Mutating a minibinder against an archaeal PadR domain

The starting design is an 81-residue helical minibinder that rests its second, third and fourth helices against an archaeal protein containing a PadR transcription regulator N-terminal domain. All structures and binding effects described here come from a prediction model, and none from a laboratory test.

Target sequence: MRGMLGFLILFLLSKKSMHGQELADEIAKRKGEKPSPGTIYPALKSLRELGFISSEEKEGKTIVYTLTERGKSALRISKRRFIRTFLGVFP

Starting binder sequence: DASKAAYALAAASSKKARIQFLKNAKKFAKMIKKVRARIRKENPGLSRKEIREKVEKALEKEMTDEQWEPFYQVMEAMMAQ

Structure prediction before any mutation:
């Protein structure tokens, strides 16, 4: 469950910081359906606990998520892993 | 790993989605072939493994966000395991 959104969240946040609603909307555009709060917020919590994203409360008590340097590195490693898998299948 | 990603895609996807995945995979395979040919030309004498490692790094650096987008679902499926 947690990994189903992990890459997509990191990928989206690499473009800009977003609050949870923006992330849900961007995910809906790509997956065709909006993730429930019970899906997206545990994924965000997991990524934050791993140190891959940070959160900051803005005016109006909106929480904004930002990719950390560890998160940028995790994203690079995930991309490299995908490429390596593809090279192993499509020589 | 690639078979698990293909299985997850097949189990969750329509026939149209599977066809679109194969089209994107073919485009990616063509890009890999071009990058590999360039790396081999620039680095004569390197081993197959060394060339593969350079190709991996080059693809990571050179792929645009648009080129990554078709594969995010597969990458998510791979990470869910």
């Amino acid at each position: 469950m947690r990994g189903m959104l992990g890459f997509l969240i990191l990928f989206l946040l690499s473009k800009k910081s977003m609050h949870g609603q923006e992330l849900a909307d961007e995910i809906a555009k790509r997956k065709g359906e909006k993730p429930s709060p019970g899906t997206i917020y545990p994924a965000l919590k997991s990524l934050r606990e791993l140190g891959f994203i940070s959160s900051e409360e803005k005016e109006g008590k909106t929480i904004v998520y930002t990719l950390t340097e560890r998160g940028k590195s995790a994203l690079r490693i995930s991309k490299r892993r995908f490429i390596r898998t593809f090279l192993g299948v499509f020589p | 790993d690639a078979s698990k990603a293909a299985y997850a895609l097949a189990a969750a996807s329509s026939k149209k989605a599977r066809i679109q995945f194969l089209k994107n995979a073919k485009k990616f395979a063509k890009m890999i072939k071009k990058v590999r040919a360039r790396i081999r030309k620039e680095n004569p004498g390197l081993s197959r493994k060394e060339i593969r490692e350079k190709v991996e790094k080059a693809l990571e650096k050179e792929m645009t966000d648009e080129q990554w987008e078709p594969f995010y679902q597969v990458m998510e499926a791979m990470m869910a395991q």

Binder helices 2 and 3 meet a hydrophobic patch formed by the target's Phe82, Ile83, Phe86 and Leu87, with salt bridges to target Arg80 and Arg84 alongside. Helix 4 shares that patch and extends across target Met4, Phe7, Leu8 and Phe11 to the basic Lys15, Arg30 and Lys31. Below, residues belong to the binder unless labelled as the target's. Each variant is built on and compared with the template, meaning the best design so far.

Ala29Leu + Lys57Glu + Glu60Phe is predicted to boost binding. Leu29 reaches from helix 2 to target Phe86 and Phe90, where alanine made no lasting contact. On helix 3, the salt bridge to target Arg80 passes from position 60 to Glu57, while Phe60 lies against target Arg76, Lys79 and Arg80. These basic side chains have long hydrocarbon stems that can support a ring. The three mutations share the credit and enter the template.

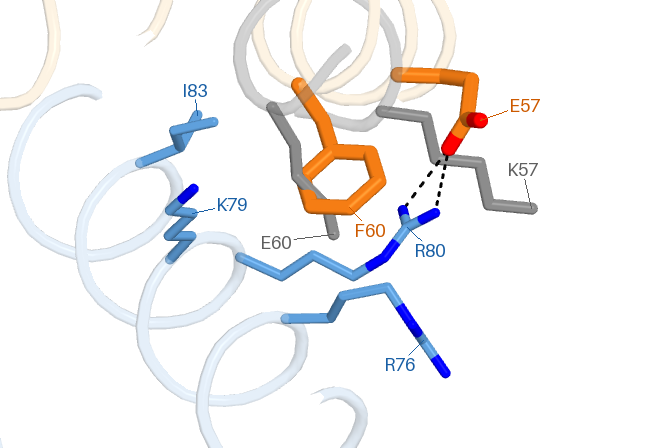
Glu60Phe and Lys57Glu beside target Arg76, Lys79 and Arg80, with old side chains in gray, new ones in orange and target residues in blue. The close-ups each come from a single predicted structure, whose polar contacts are dashed; the text follows the consensus of the predictions, so the two can differ.

Ala25Gly + Phe60His ranks worse. Glycine all but loses alanine's contact with target Phe86 and tends to destabilize helices. His60 stays against target Lys79 and Arg80 and hydrogen bonds to the backbone of target Arg76, but the binder moves and Glu57 loses its salt bridge. Reduced hydrophobic surface at both positions may be responsible.

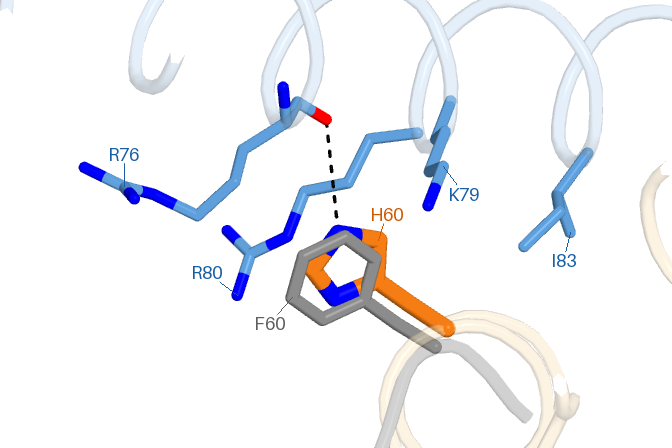
Phe60His near target Arg76, Lys79, Arg80 and Ile83.

Asp1Ser + Ile32Thr + Trp68Met + Glu76Asn is favored by the calculation. Position 1 stays out of the interface. Thr32 keeps target Leu87 but releases Phe86, and Met68 keeps target Lys79 and Phe82 but releases Ile83. Asn76 trades a hydrogen bond to the backbone of target Leu8 for one to target Gly3, still touching target Met4 and Phe7. A short, neutral amide may suit this exposed backbone, though its effect is not isolated. All four mutations are carried forward.

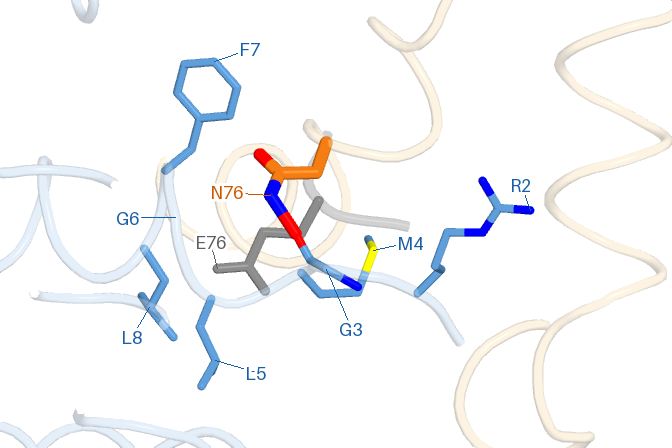
Glu76Asn beside target Gly3, Met4, Phe7 and Leu8.

Leu59Met + Phe71Met + Val74Thr + Asn76Lys gives a predicted loss. Met59 gives up target Leu87, Met71 gives up target Phe86, and Thr74 loses an already marginal contact. Lys76 touches only target Met4, without asparagine's backbone hydrogen bond. Both the hydrophobic patch and the polar anchor are eroded, and either could matter.

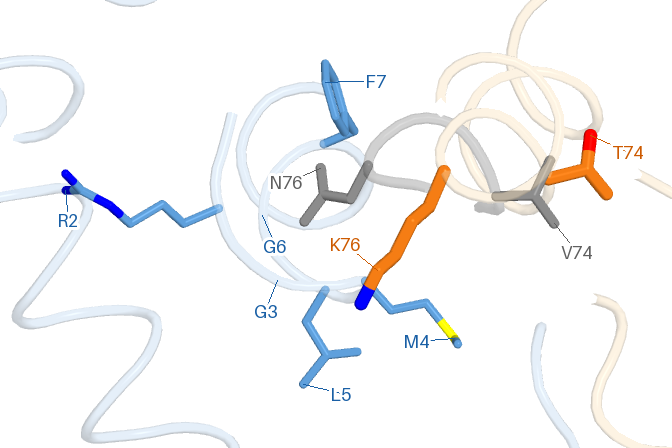
Asn76Lys and Val74Thr near target Gly3, Met4 and Phe7.

The calculation disfavors Ala2Gly + Glu57Asp + Glu69Met + Met79Leu. Gly2 leaves target Thr85, and Leu79 no longer reaches target Arg81, while Asp57 preserves the bridge to target Arg80. Met69 adds contact with target Leu8 but cannot pair with the charge of target Arg30 as glutamate did, which is one plausible cost.

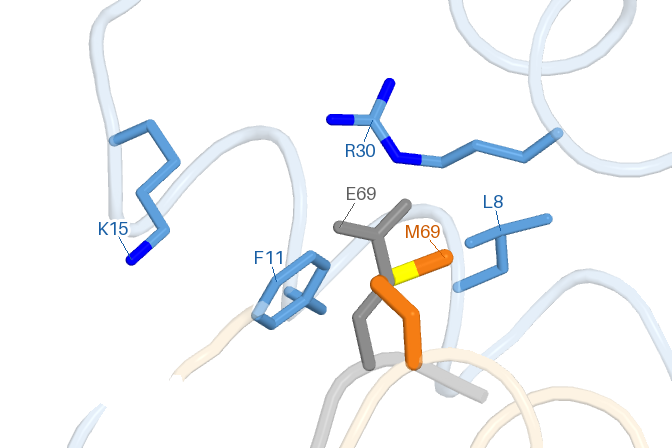
Glu69Met among target Leu8, Phe11, Lys15 and Arg30.

Ser13Asp + Phe21Leu + Tyr72Gln + Gln73Ile ranks far worse. Position 13 remains away from the target, and Leu21 falls short of target Phe86. Tyr72 had spanned target Phe7, Phe11 and Leu75, hydrogen bonding to the leucine's backbone; glutamine retains only the Phe7 contact. Ile73 exchanges target Leu8 and a hydrogen bond with target Lys31 for target Met4. Removing two aromatic rings from hydrophobic surfaces probably contributes.

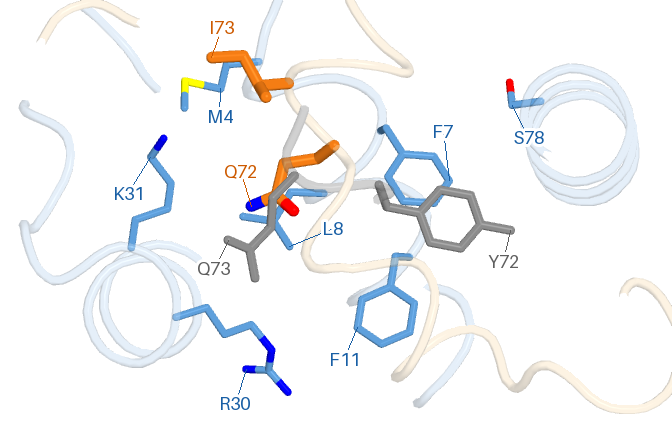
Tyr72Gln and Gln73Ile near target Met4, Phe7, Leu8, Phe11 and Lys31.

Phe28Leu + Phe60Leu + Phe71Tyr + Met75Gln is predicted to diminish binding. Leu28 keeps target Phe82 and Phe86, and Leu60 touches more of helix 3's surroundings than phenylalanine did, including target Ile83. Tyr71, however, loses target Phe86, and Gln75 abandons target Phe7 and Phe82 to hydrogen bond with target Ser78. The new polar bonds apparently do not repay the lost hydrophobic contact.

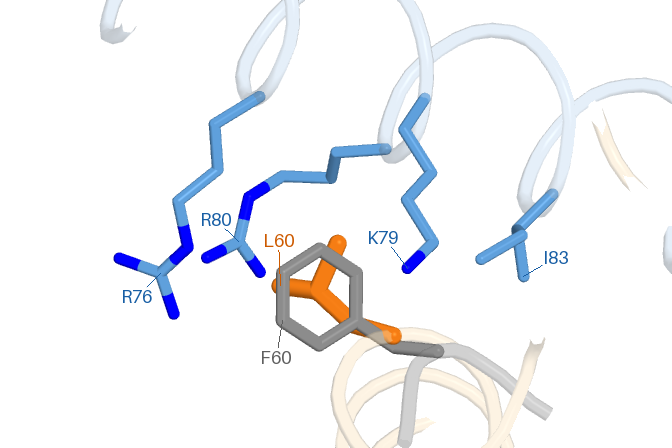
Phe60Leu against target Arg76, Lys79, Arg80 and Ile83.

Leu59Phe + Phe60Trp brings a large predicted loss. The binder can no longer be placed reliably, so its new contacts are unknown. In the template, Leu59 touches target Ile83 and Leu87, and Phe60 lies along target Lys79 and Arg80. Enlarging both neighbors may crowd this stretch of the interface.

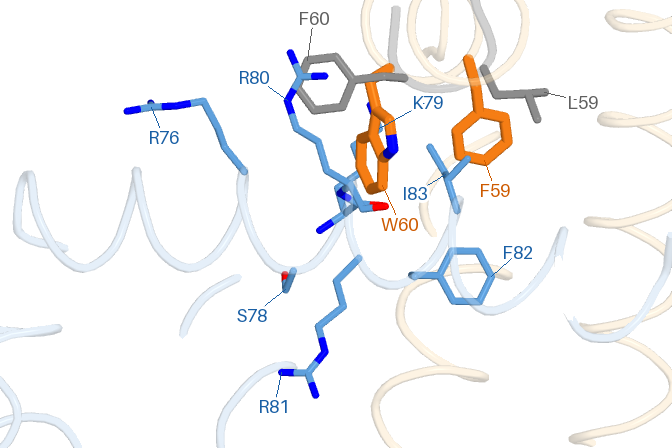
Phe60Trp and Leu59Phe, overlaid on the template's pose, near target Lys79, Arg80 and Ile83.

Ala2Val + Glu56Lys + Tyr72Lys is strongly disfavored by the calculation. Again the placement is too uncertain to read contacts from. Ala2 had touched target Thr85, Glu56 had paired with target Arg84, and Tyr72 had covered target Phe7 and Phe11. Putting lysine where an acid met arginine, and another on an aromatic surface, plausibly clashes with this basic, hydrophobic site.

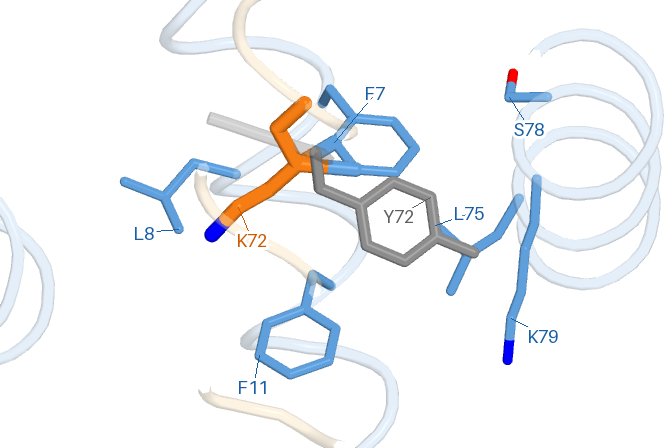
Tyr72Lys near target Phe7, Phe11, Leu75 and Lys79.

Thr32Val + Phe60Asp is predicted to diminish binding sharply. Valine touches target Leu87 just as threonine did. Asp60 forms a salt bridge with target Arg80, but no longer rests against target Lys79, and Glu57 loses its own bridge. The arginine thus merely changes partners while the ring's surface disappears, suggesting that position 60 serves better as a hydrophobic contact.

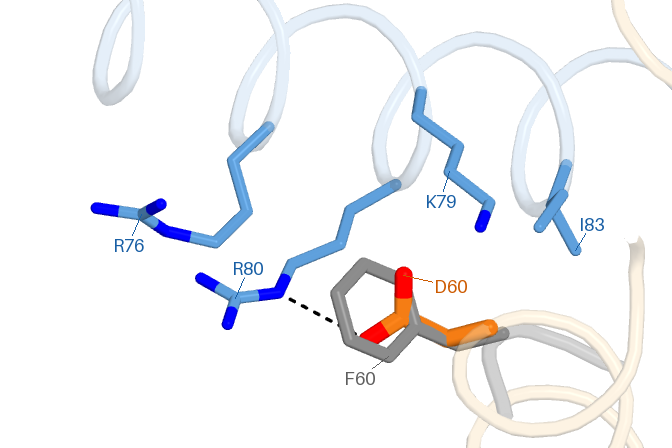
Phe60Asp beside target Lys79 and Arg80.

Phe21Met + Phe28Tyr + Leu29His + Phe71Met ranks much worse. Met21 leaves target Phe86, Tyr28 loses target Phe82, and His29 only grazes target Phe90, which leucine had contacted. Met71 keeps its partners, but the binder settles differently. Adding polar groups while removing phenylalanines likely weakens the fit to the aromatic patch.

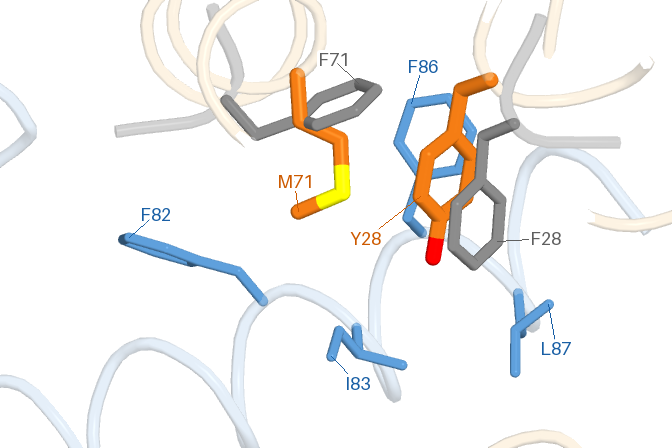
Phe28Tyr and Phe71Met at target Phe82, Ile83, Phe86 and Leu87.

Ala25Leu + Met78Leu yields a predicted gain. Leu25 offers target Phe86 a larger side chain than alanine did, and Leu78 touches both target Phe82 and Phe86, where methionine reached only the former. Leucine favors helices and may fill the space around these rings more snugly. Elsewhere, Glu69 gains a bridge to target Lys15, although Phe71 loses target Phe86. The pair joins the template.

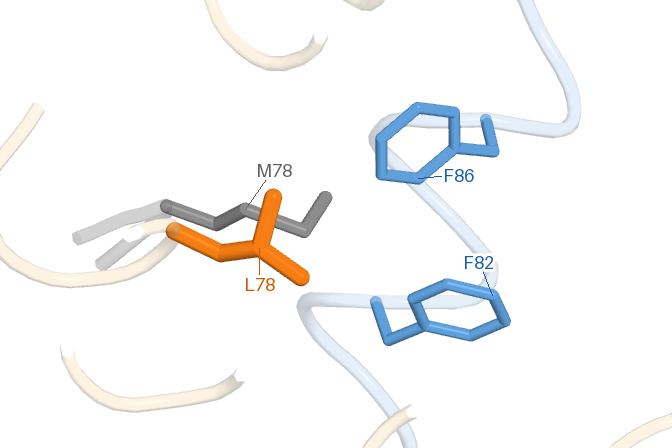
Met78Leu against target Phe82 and Phe86.

Phe60Asp + Asp65Met + Met75His + Ala77Tyr produces a steep predicted loss. Asp60 again takes target Arg80 from Glu57 and forfeits the ring's packing. His75 loses target Phe7 and Ser78, and Tyr77 loses target Met4. Met65 spreads beyond target Phe11 to Phe7, Leu75 and Lys79, but in a displaced binder. The recurring pattern at position 60 makes aspartate a suspect, though not the only one.

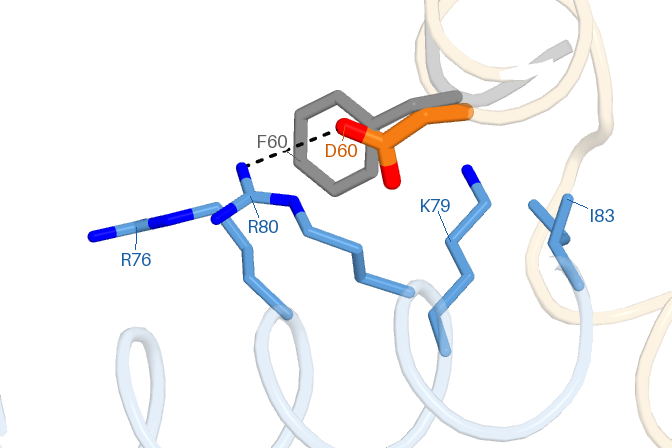
Phe60Asp near target Arg76, Lys79, Arg80 and Ile83.

Gln20Arg + Phe28Ile is disfavored by the calculation. Position 20 goes from no contact to merely brushing target Arg30. Phe28 had spanned target Phe82, Ile83 and Phe86, whereas isoleucine touches only target Leu87, and Leu25 loses target Phe86 too. The lost ring is the likelier cause, since a shorter, branched side chain covers this patch poorly.

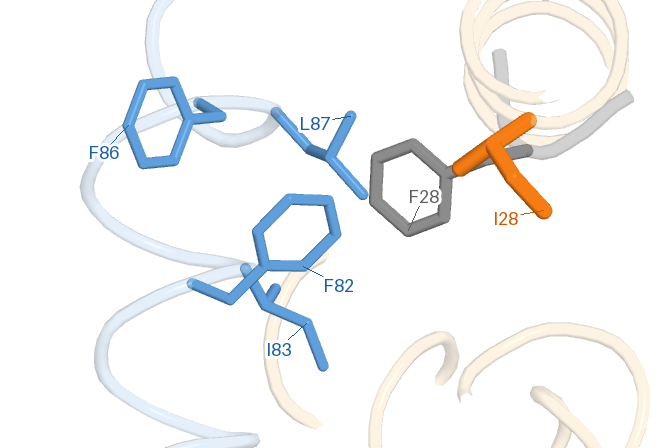
Phe28Ile among target Phe82, Ile83, Phe86 and Leu87.

Arg52Gln + Phe71Val + Tyr72Ile + Asn76Leu ranks far worse. Gln52 turns a nonpolar contact with target Leu87 into a hydrogen bond to its backbone, and Val71 moves from target Phe82 to Phe86. Ile72 loses the bond to target Leu75, while Leu76 cannot reproduce asparagine's bonds to the backbone of target Gly3, Gly6 and Phe7. The binder repositions, perhaps because helix 4 has lost these directional anchors.

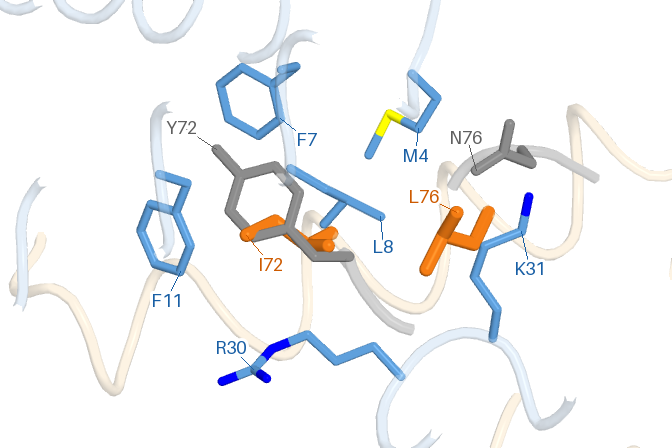
Asn76Leu and Tyr72Ile near target Met4, Phe7, Leu8 and Phe11, with the old binder overlaid on the new pose.

The calculation heavily disfavors Leu25Met + Arg40Leu + Arg52Val + Asp65Trp. Met25 retains target Phe86, position 40 stays clear of the target, and Val52 loses target Leu87. Trp65 extends from target Phe11 to Phe7, Leu8 and Arg30, yet the binder shifts and Glu69 loses its bridge to target Lys15. The bulky ring may gain its contacts at the expense of the overall fit.

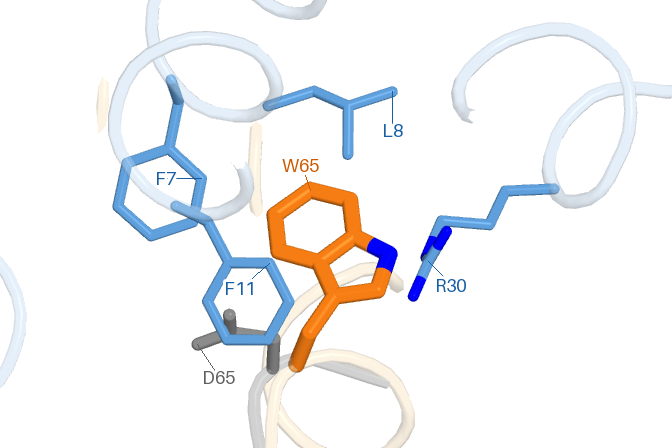
Asp65Trp near target Phe7, Leu8, Phe11 and Arg30, with the old binder overlaid on the new pose.

Glu57Tyr + Phe60Tyr + Met79Ala is predicted to diminish binding. Tyr57 has no lasting contact, so the bridge to target Arg80 disappears. Tyr60 keeps target Lys79 and Arg80 but loses Arg76, and Ala79 touches target Phe7 instead of Arg81. The missing charge pair is a reasonable explanation, although the mutations cannot be separated.

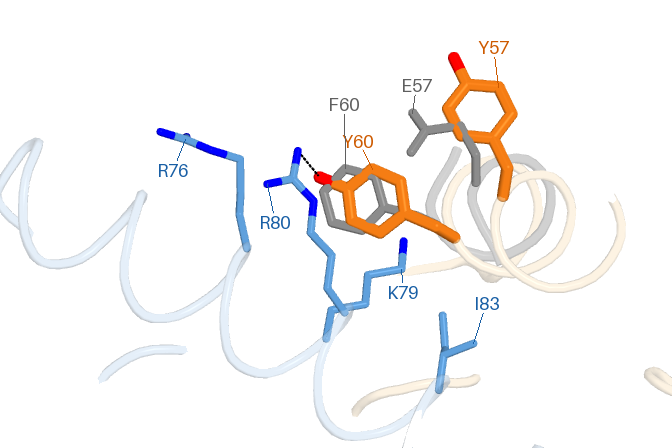
Phe60Tyr and Glu57Tyr beside target Arg76, Lys79 and Arg80.

Ala2Lys + Phe28Met + Glu57Lys + Leu59Phe results in a large predicted loss. Lys2 leaves target Phe86 and Val89, Met28 keeps only target Phe86, and Lys57 cannot pair with target Arg80. Phe59 adds target Phe86 and Leu87 to its contacts, but the binder is displaced. Added positive charge and a reshaped hydrophobic contact may both contribute.

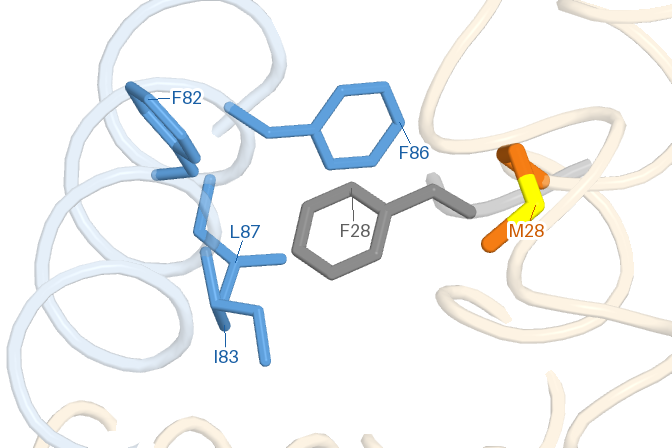
Phe28Met at target Phe82, Ile83, Phe86 and Leu87.

The best design is therefore the template carrying Asp1Ser + Ala25Leu + Ala29Leu + Ile32Thr + Lys57Glu + Glu60Phe + Trp68Met + Glu76Asn + Met78Leu. It ranks far better than the start, and its interface is predicted with confidence.

Final binder sequence: SASKAAYALAAASSKKARIQFLKNLKKFLKMTKKVRARIRKENPGLSRKEIREKVEEALFKEMTDEQMEPFYQVMNALMAQ

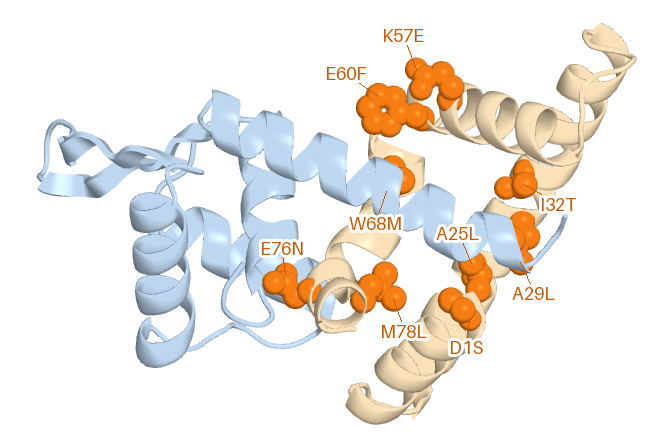
The whole final complex, with the target in pale blue, the binder in pale orange and side chains that differ from the start as orange spheres.

For this target, the predictions favor close hydrophobic cover of its Phe82, Ile83, Phe86, Leu87 and Phe90, supplied by phenylalanines at binder positions 28 and 71, leucines at 25, 29, 59 and 78, and methionines at 68 and 75. Along the target's basic edge they favor phenylalanine at 60 against the side-chain stems, with glutamates at 56 and 57 pairing with target Arg84 and Arg80. On helix 4 they favor Glu69 for target Lys15 and Arg30, Tyr72 for target Phe11 and the Leu75 backbone, and Asn76 for the backbone near the target's N-terminus.

The predictions argue against lysine at 56 or 57, aspartate at 60, polar groups in the aromatic patch, replacing Phe28, Tyr72 or Asn76, and extra bulk at 59, 60 or 65. Because every variant combines mutations, these preferences are inferences, firmest where several variants agree.